# Working through a minibinder against a MerR-type protein

The starting design is an 88-residue minibinder that rests its helices against a bacterial HTH MerR-type domain-containing protein.

Target: MLKLHLEVKRGWVLQKSDEVLVEETRKGNKKSFELLIIKYEKQIFNLIFQFTKDREVVAELAQETFLKAFRALPEFKGKSSFYTWLRRIAINNSINYLHTREHTLDSESSDNKLRNLIDNRFGTPEKNVLMMESSSIIRRAMDSLPDRLRSILIMREFEDMSYEEIAKILECPVGTVRSRLFHARRLLKEKLEPYL

Starting design: MRRRRRFNFFFDFFDDDDFDDDFSDDRSFRRRTLYLLFKFAKFMLKSIQEDFPDADGEDRGEDKEEDKEDIEEFKELLAKAIKKLIKL

Predicted complex (target, then binder):
């Protein structure tokens, strides 16, 4: 009984923090980064799915998010949590995809060993995307918005990004962020009113 | 400091049992829907009010008017949801 109790405590202590996993990854331990992927893969899928509903694209953007995070990890300064930083990469990828959907762009290759690891985690888009489905009136109202209006609501209201941060990602003036939020909020309210 | 609950907003506010095709009880579904709208209106009001400059923002008049309109719109939504919940 005492031995089992100590092993349960060890299990709790052995659950490594993000800070520990980040440092181990910086030292070359790629399995520590795999643990970060496992920890956040569902949340990153759900976040990207808010921006685009194409399940195959969501899987690809999630894969790219973790690849970019791995490559940029030496530049992560810890001014925010790892997860906050990771979400910003995911949002950037999603917005870039929406811009690219209007224009054709080519992608560059990256680290093949890490790509193979990430592909095994995200190589079955149907399985991963099925975990993202939710059906509520708020979700449906959000889904009915044009991509540009939904995206800015997600960034401001759900991700708590400042107007300046949003303006940087969208490459537009802060005034455009304000007016687009105004239109998005009014349209969202209109979509919700029938349920009153 | 931001809480993790904001990232999980859709999971934290939207119970999986709140599907729009709930088949068990129309009054129970109606009550959950109104409560969800109440929570959402309250969340939006707090978010918009946090964006509103308190004292010394250099505001353009048009932006200030839009923020006031957003606040009033969601106050109206909140008030309607409360009134209908009380009637149930």
């Amino acid at each position: 009984m005492l031995k089992l109790h100590l092993e349960v405590k060890r299990g709790w202590v052995l659950q490594k923090s993000d800070e520990v996993l980040v440092e181990e990854t910086r030292k070359g331990n790629k399995k520590s980064f795999e643990l970060l992927i496992i920890k956040y893969e569902k949340q990153i899928f759900n976040l990207i799915f808010q921006f685009t509903k194409d399940r195959e694209v969501v899987a690809e953007l999630a894969q790219e998010t973790f690849l970019k995070a791995f490559r940029a990890l030496p530049e992560f300064k810890g001014k925010s949590s790892f997860y906050t930083w990771l979400r910003r990469i995911a949002i950037n990828n999603s917005i870039n995809y929406l811009h690219t959907r209007e224009h054709t762009l080519d992608s560059e290759s990256s680290d093949n060993k890490l790509r193979n690891l990430i592909d095994n985690r995200f190589g079955t888009p149907e399985k991963n995307v099925l975990m993202m489905e939710s059906s509520s009136i708020i979700r449906r109202a959000m889904d009915s918005l044009p991509d540009r209006l939904r995206s800015i609501l997600i960034m401001r209201e759900f991700e708590d990004m400042s107007y300046e941060e949003i303006a940087k990602i969208l490459e537009c003036p802060v005034g455009t962020v304000r007016s687009r939020l105004f239109h998005a909020r009014r349209l969202l309210k209109e979509k919700l009113e029938p349920y009153l | 400091m931001r809480r993790r609950r904001r990232f999980n907003f859709f999971f934290d506010f939207f119970d999986d049992d709140d599907f729009d095709d709930d088949f068990s009880d129309d009054r129970s579904f109606r009550r959950r829907t109104l409560y969800l709208l109440f929570k959402f209106a309250k969340f939006m009001l707090k978010s918009i009010q946090e964006d509103f400059p308190d004292a010394d923002g250099e505001d353009r008049g048009e932006d200030k008017e839009e923020d006031k309109e957003d606040i009033e719109e969601f106050k109206e939504l909140l008030a309607k949801a409360i009134k209908k919940l009380i009637k149930l």

The binder's first helix and the following loop lay phenylalanines near the target's Ile138 and Phe158. Its second helix runs from a nonpolar patch around the target's Leu192 to Glu157 and Arg156. Its third presents acidic side chains to the target's Arg178, Arg185, Arg186 and Lys189.

All structures and binding effects here come from calculation, not experiment. Each trial makes substitutions in the parent, the best binder so far, and the contact partners named are target residues.

## Trial 1

What do L37R, E66W and E73D do together? The binder's Leu37 sits against the target's Ile137, Leu192, Tyr195 and Leu196, Glu66 lies on Phe182, and Glu73 pairs with Arg186 and Lys189.

Predicted binding is far weaker, and no reliable pose emerges. Putting a charge into the nonpolar patch is a plausible cause, though the substitutions cannot be separated.

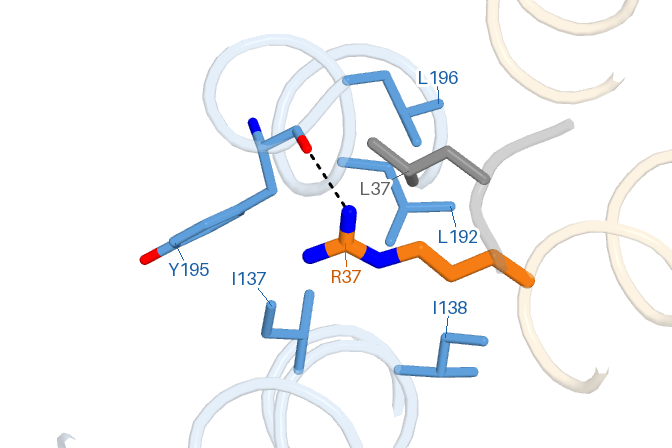
L37R near the target's Ile137, Leu192, Tyr195 and Leu196, with the old side chain gray, the new one orange and target residues blue. Only one of the repeated predictions is pictured each time, with dashes for its possible hydrogen bonds; the discussion ignores those that don't recur across predictions.

## Trial 2

How does the third helix respond to D67E, F74Y and L77G? The binder's Asp67 forms a salt bridge with the target's Arg178, Phe74 rests on Arg185, and Leu77 meets Leu196.

Computed binding holds about level, so the parent stays. In a shifted pose, Glu67 only grazes Arg178 and Gly77 leaves Leu196, while Tyr74 spreads across Phe182, Arg185, Arg186 and Lys189. Gains and losses may cancel.

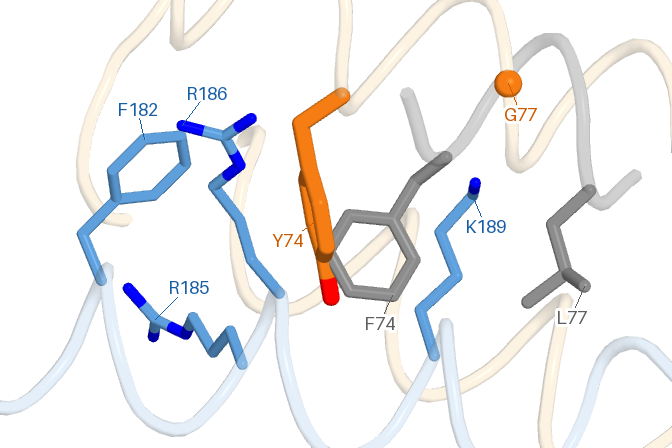
F74Y and L77G beside the target's Phe182, Arg185, Arg186 and Lys189.

## Trial 3

What follows from R6Q, F40L and I48V? The binder's Arg6 skims the target's surface near Phe158, Phe40 nestles among Ile138, Phe158, Leu188 and Leu192, and Ile48 leans on Arg185.

The variant underperforms badly in silico and cannot be placed with confidence. Shrinking two nonpolar side chains probably leaves the interface underfilled, perhaps most seriously at the binder's position 40.

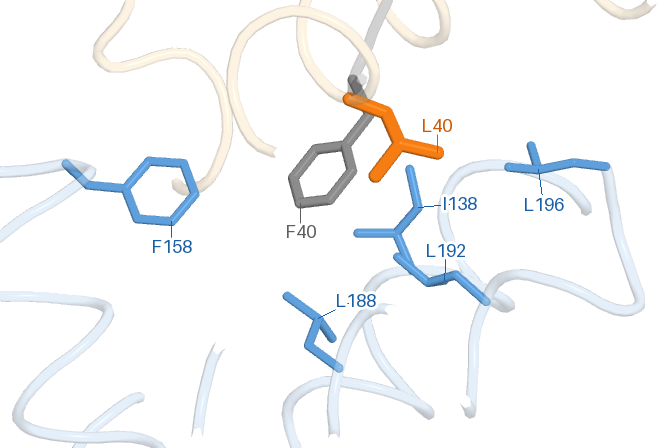
F40L among the target's Ile138, Phe158, Leu188 and Leu192.

## Trial 4

Do F9Y, L37E and R60M help or hurt? The binder's Phe9 lies on the target's Phe158, Leu37 occupies the nonpolar patch, and Arg60 hardly reaches Gly175.

Computed binding goes down sharply, with no dependable pose. Both signs of charge at the binder's position 37 have now accompanied a large loss, suggesting that the patch cannot repay the cost of stripping water from a charged group.

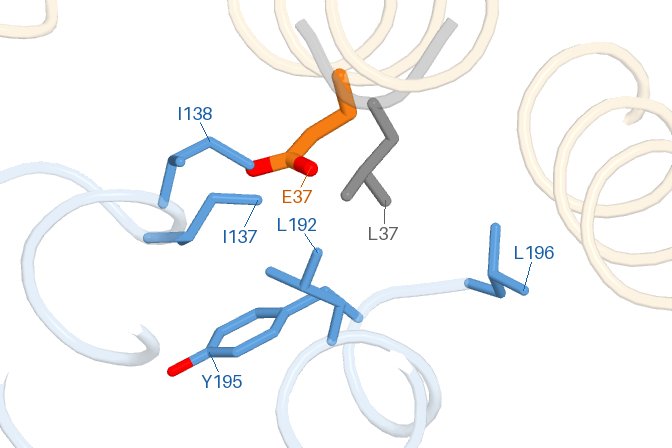
L37E facing the target's Ile137, Leu192, Tyr195 and Leu196.

## Trial 5

What comes of F10L, D18T and D63N? The binder's Phe10 touches the target's Gln50, Arg139 and Phe158, Asp18 has no lasting partner, and Asp63 pairs with Arg178.

Predicted binding is stronger, and this variant becomes the parent. Leu10 keeps only Phe158, Thr18 brushes Ser135, and Asn63 rests on Arg178 without the salt bridge. The binder's Phe13 gains contacts with Ser136 and Ile138, and its Phe14 with Met142. The smaller leucine may let those neighboring rings settle, but no substitution can be credited alone.

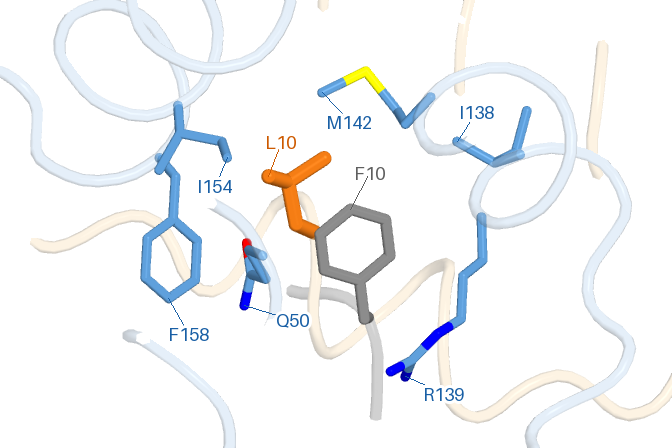
F10L near the target's Gln50, Arg139 and Phe158.

## Trial 6

Where do F13Y and D15N lead? The binder's Phe13 lies on the target's Ile138 and hydrogen-bonds through its backbone to Ser136, while Asp15 grazes Ser134.

They lead to much weaker predicted binding. The pose moves, neither new residue holds a contact, and the binder's Phe14 loses Ser134 and Met142. Tyrosine's hydroxyl may be hard to accommodate here, unsettling the adjacent loop.

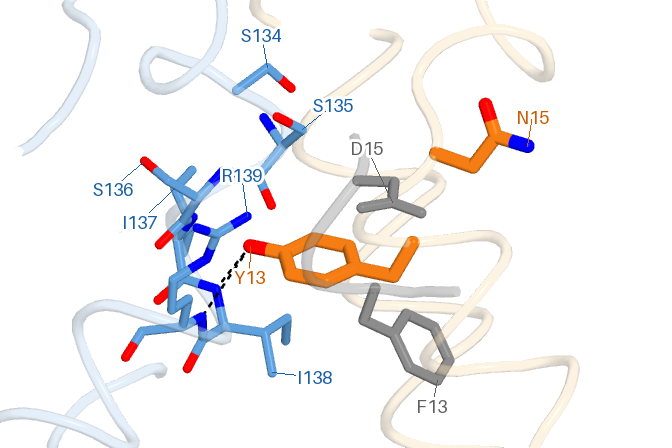
F13Y and D15N alongside the target's Ser134 to Arg139.

## Trial 7

How does the parent fare with F19N, E66Y and E73D? The binder's Phe19 lies along the target's Ser135 to Ile137 and Arg140, Glu66 meets Phe182, and Glu73 pairs with Arg186 and Lys189.

The variant outperforms it in silico, and all three substitutions carry forward. Asn19 lets go of the target, Tyr66 covers Ser179 and Phe182, and Asp73 keeps the Arg186 salt bridge. Ring-on-ring packing may contribute. Since E73D is tolerated here, it probably does not explain trial 1 by itself.

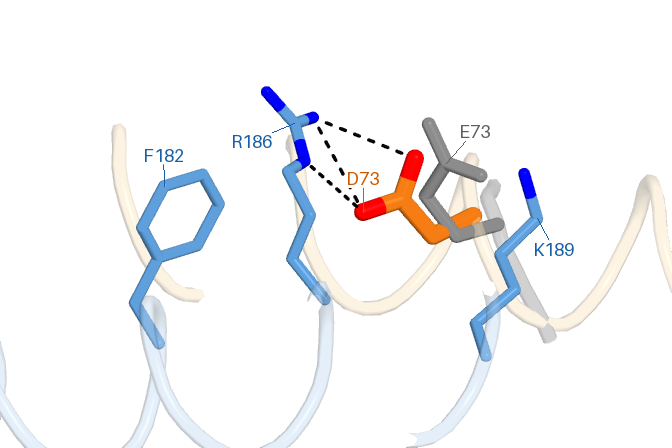
E73D beside the target's Phe182, Arg186 and Lys189.

## Trial 8

What is the effect of F9K, F14A and T33I? The binder's Phe9 rests on the target's Phe158, Phe14 spans Ile138, Arg139, Met142 and Phe158, and Thr33 skims Ile137 and Tyr195.

Computed binding goes down. In an altered pose, Ile33 reaches Ser134 and Ile137, but Lys9 and Ala14 have no stable partners. Removing both rings from around the target's Phe158 at once may cost more than isoleucine returns.

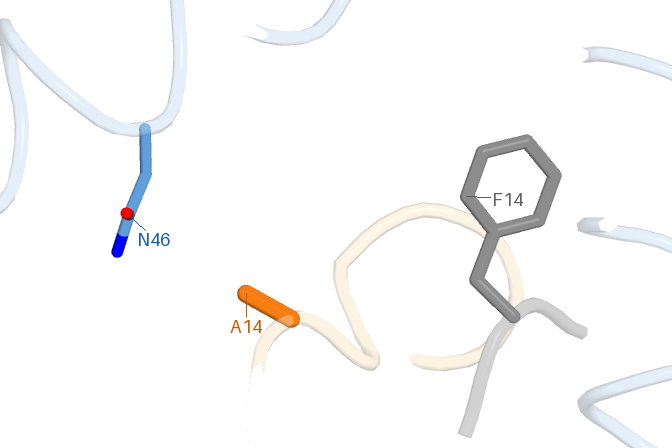
F14A, shown with the target's Asn46.

## Trial 9

What happens with R6Y and D70Y? The binder's Arg6 sits near the target's like-charged Arg87, while Asp70 lies against Phe182 and forms a salt bridge with Arg185.

Predicted binding is far weaker, and the binder finds no convincing placement. A bulky ring at its position 70 may not fit against Phe182 and Arg185.

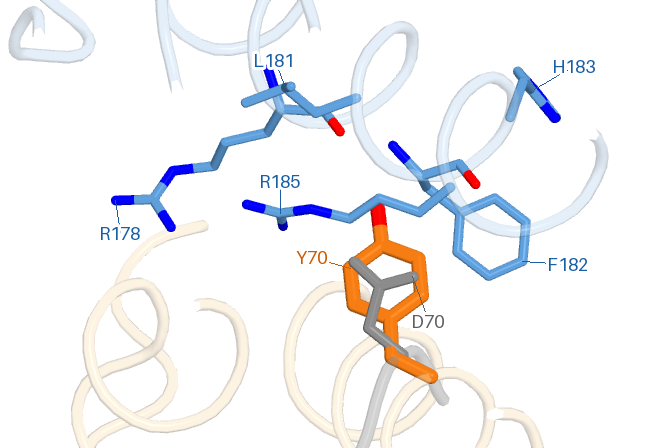
D70Y near the target's Arg178, Phe182 and Arg185.

## Trial 10

How do S47T and L77F compare with the parent? The binder's Ser47 hydrogen-bonds to the target's Glu157, and Leu77 touches Leu196.

The two designs perform about equally in silico, and the parent stays. Thr47 preserves the hydrogen bond, and Phe77 adds Lys189, Leu192 and Glu193. However, the pose shifts, and the binder's Leu37 loses Ile137 while its Glu76 loses the Lys189 salt bridge, perhaps offsetting the extra packing.

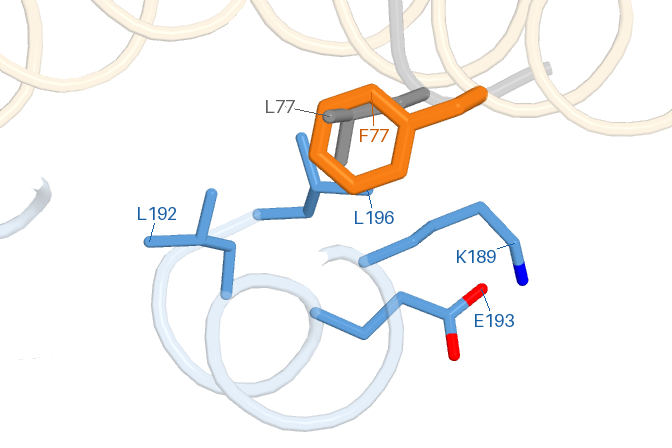
L77F with the target's Lys189, Leu192, Glu193 and Leu196.

## Trial 11

What results from L36R, D70P and E76G? The binder's Leu36 contacts the target's Ile138, Asp70 pairs with Arg185, and Glu76 lies between the attraction of Lys189 and the repulsion of Glu193.

Computed binding is essentially unchanged, and nothing is kept. Arg36 scarcely meets Ile138, Gly76 touches nothing consistently, and Pro70 still fits against Phe182 and Arg185. Set beside trial 9, this suggests that size matters more than charge at the binder's position 70.

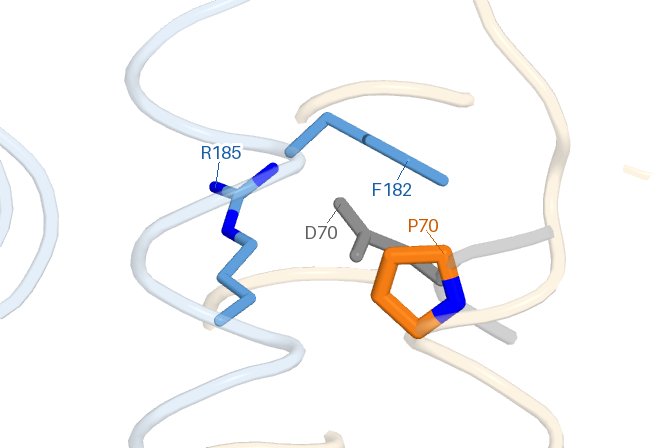
D70P against the target's Phe182 and Arg185.

## Trial 12

What do D73E and E76R bring? The binder's Asp73 pairs with the target's Arg186 and leans on Lys189, while Glu76 pairs with Lys189 close to Glu193.

They bring a steep drop in computed binding and no trustworthy pose. Earlier parents docked with Glu73, and the acid at 76 was dispensable in trial 11, so the likelier problem is a new positive charge beside the target's Lys189.

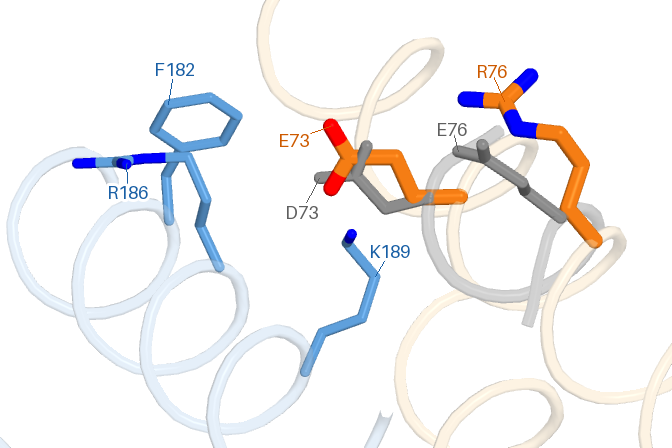
D73E and E76R near the target's Phe182, Arg186 and Lys189.

## Trial 13

How does the second helix take L36W and F40W? The binder's Leu36 meets the target's Ile138, and Phe40 sits among Ile138, Leu188 and Leu192.

This variant underperforms by a wide margin in silico. Both tryptophans miss Ile138, with Trp36 moving to Ser134 and Trp40 to Leu188, Lys189 and Leu192. Farther along, the binder's Asp51 loses its bonds to Tyr163 and Arg185. The larger rings probably lever the helix out of position.

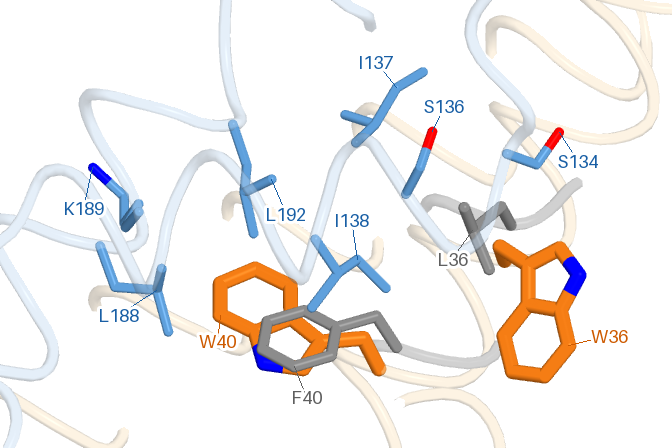
L36W and F40W with the target's Ser134, Ile138, Leu188, Lys189 and Leu192.

## Trial 14

What changes with F43W, N63R and L77K? The binder's Phe43 rests on the target's Glu157, Asn63 on Arg178, and Leu77 on Leu196.

Predicted binding is much weaker, and the pose becomes uncertain. Arg63 could repel the target's Arg178, Lys77 brings charge to a nonpolar contact, and Trp43 may crowd its site. Any of these could be responsible.

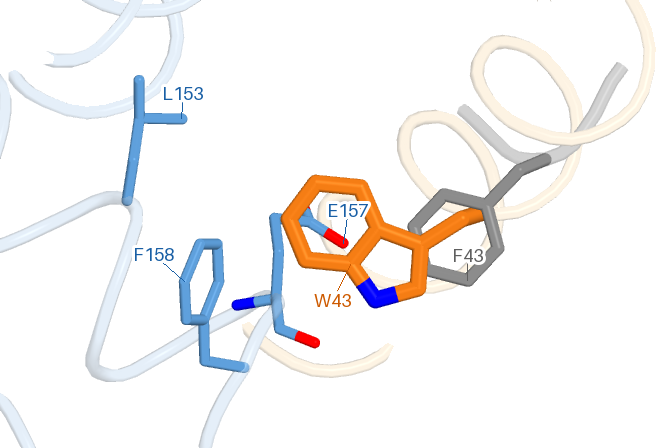
F43W beside the target's Leu153, Glu157 and Phe158.

## Trial 15

How do F14S and D70S play out? The binder's Phe14 covers the target's Ile138, Arg139, Met142 and Phe158, and Asp70 contacts Phe182 and pairs with Arg185.

Computed binding goes up, making this the new parent. Both serines touch the target only lightly. As the pose adjusts, the binder's Phe43 reaches Phe158, and its Asp67 gains a hydrogen bond to Tyr163 and a salt bridge to Arg185. Smaller side chains may allow better seating, with Asp67 taking over from Asp70. Losing Phe14 alone therefore seems an unlikely explanation for trial 8.

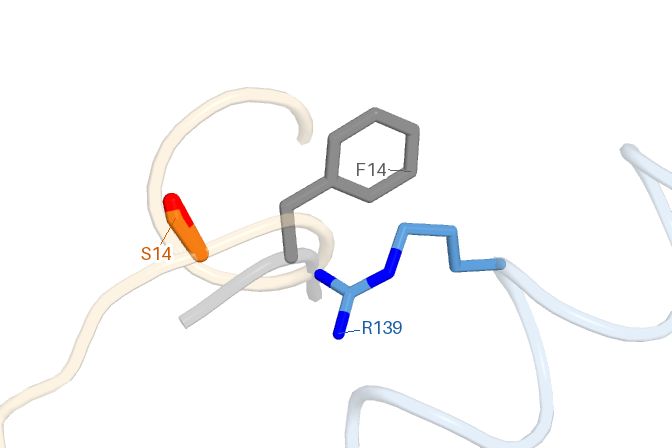
F14S near the target's Arg139.

## Trial 16

What is the outcome of F13Y with L37D? The binder's Phe13 now lies on the target's Phe158 and makes a backbone hydrogen bond to Arg139, while Leu37 meets Leu192, Tyr195 and Leu196.

Predicted binding is far weaker, without a credible pose. Aspartate in the nonpolar patch fits the pattern seen with arginine and glutamate, although F13Y also accompanied a large loss in trial 6.

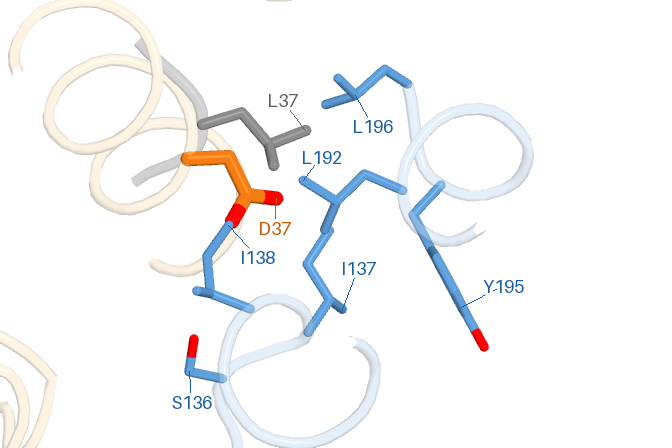
L37D facing the target's Ile137, Leu192, Tyr195 and Leu196.

## Trial 17

Do R30K, E69K and K84Q matter? The binder's Arg30 hydrogen-bonds to the backbone of the target's Leu196, Glu69 lies on Phe182, and Lys84 touches Leu196.

The variant roughly matches the parent in silico and is not kept. Lys30 loses the hydrogen bond, while Lys69 and Gln84 retain their packing. Those two contacts probably depend more on the side chains' carbon stems than on their charges.

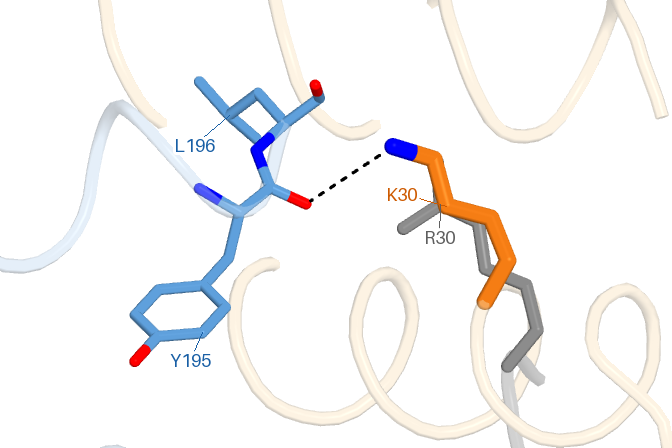
R30K near the target's Tyr195 and Leu196.

## Trial 18

What about R6Y, F13L and F29V? The binder's Arg6 grazes the target's Phe158, Phe13 contacts Phe158 and Arg139, and Phe29 has no regular partner.

Computed binding stays about the same, so the parent stands. Tyr6 settles on Phe158, perhaps compensating for Leu13, which only brushes Ser135 and Ser136. Val29 remains out of contact. Tolerance of R6Y here points toward D70Y as the trouble in trial 9.

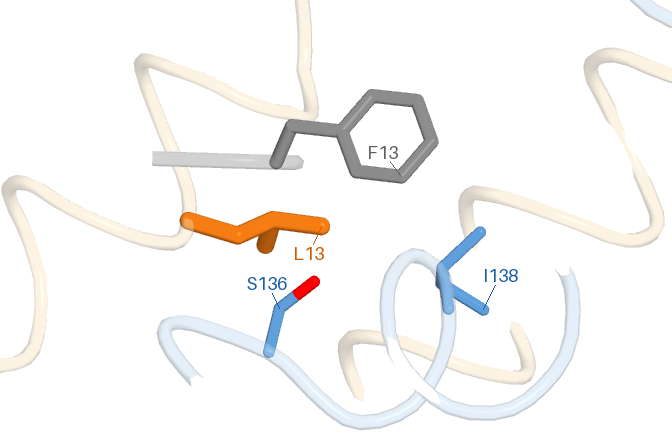
F13L beside the target's Ser136 and Ile138.

## The resulting design

The best design comes from trial 15 and carries F10L, F14S, D18T, F19N, D63N, E66Y, D70S and E73D. Its predicted binding is far stronger than the starting design's, and its interface is modelled with confidence.

Final design: MRRRRRFNFLFDFSDDDTNDDDFSDDRSFRRRTLYLLFKFAKFMLKSIQEDFPDADGEDRGENKEYDKESIEDFKELLAKAIKKLIKL

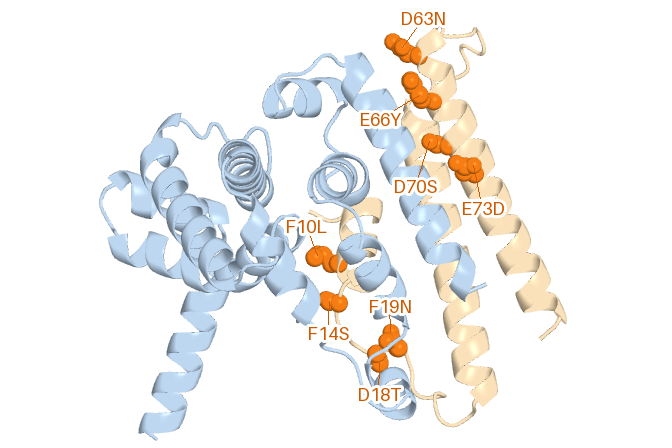
The whole final complex, with the target pale blue, the binder pale orange and side chains that differ from the start as orange spheres.

## What this target wants

The predictions favor a closely fitted nonpolar core on the binder's second helix, with Leu37 against the target's Leu192, Tyr195 and Leu196, and Phe40 against Ile138, Leu188 and Leu192. The binder's Phe9, Phe13 and Phe43 cover the target's Phe158, while a hydroxyl at binder position 47 and an acid at 51 meet Glu157 and Arg156.

On the third helix, they favor acids at 67 and 73 for the target's Arg178, Arg185, Arg186 and Lys189, tyrosine at 66 over Phe182, and a small residue at 70. Binder positions 14 and 19 need no ring, and 77 tolerates glycine or phenylalanine.

Because the substitutions came in groups, the warnings are inferences. The best supported is to avoid charge at binder position 37. The predictions also discourage resizing Phe40, tyrosine at 13 or 70, and, more tentatively, arginine at 63 or 76, where it would face the target's own positive charges.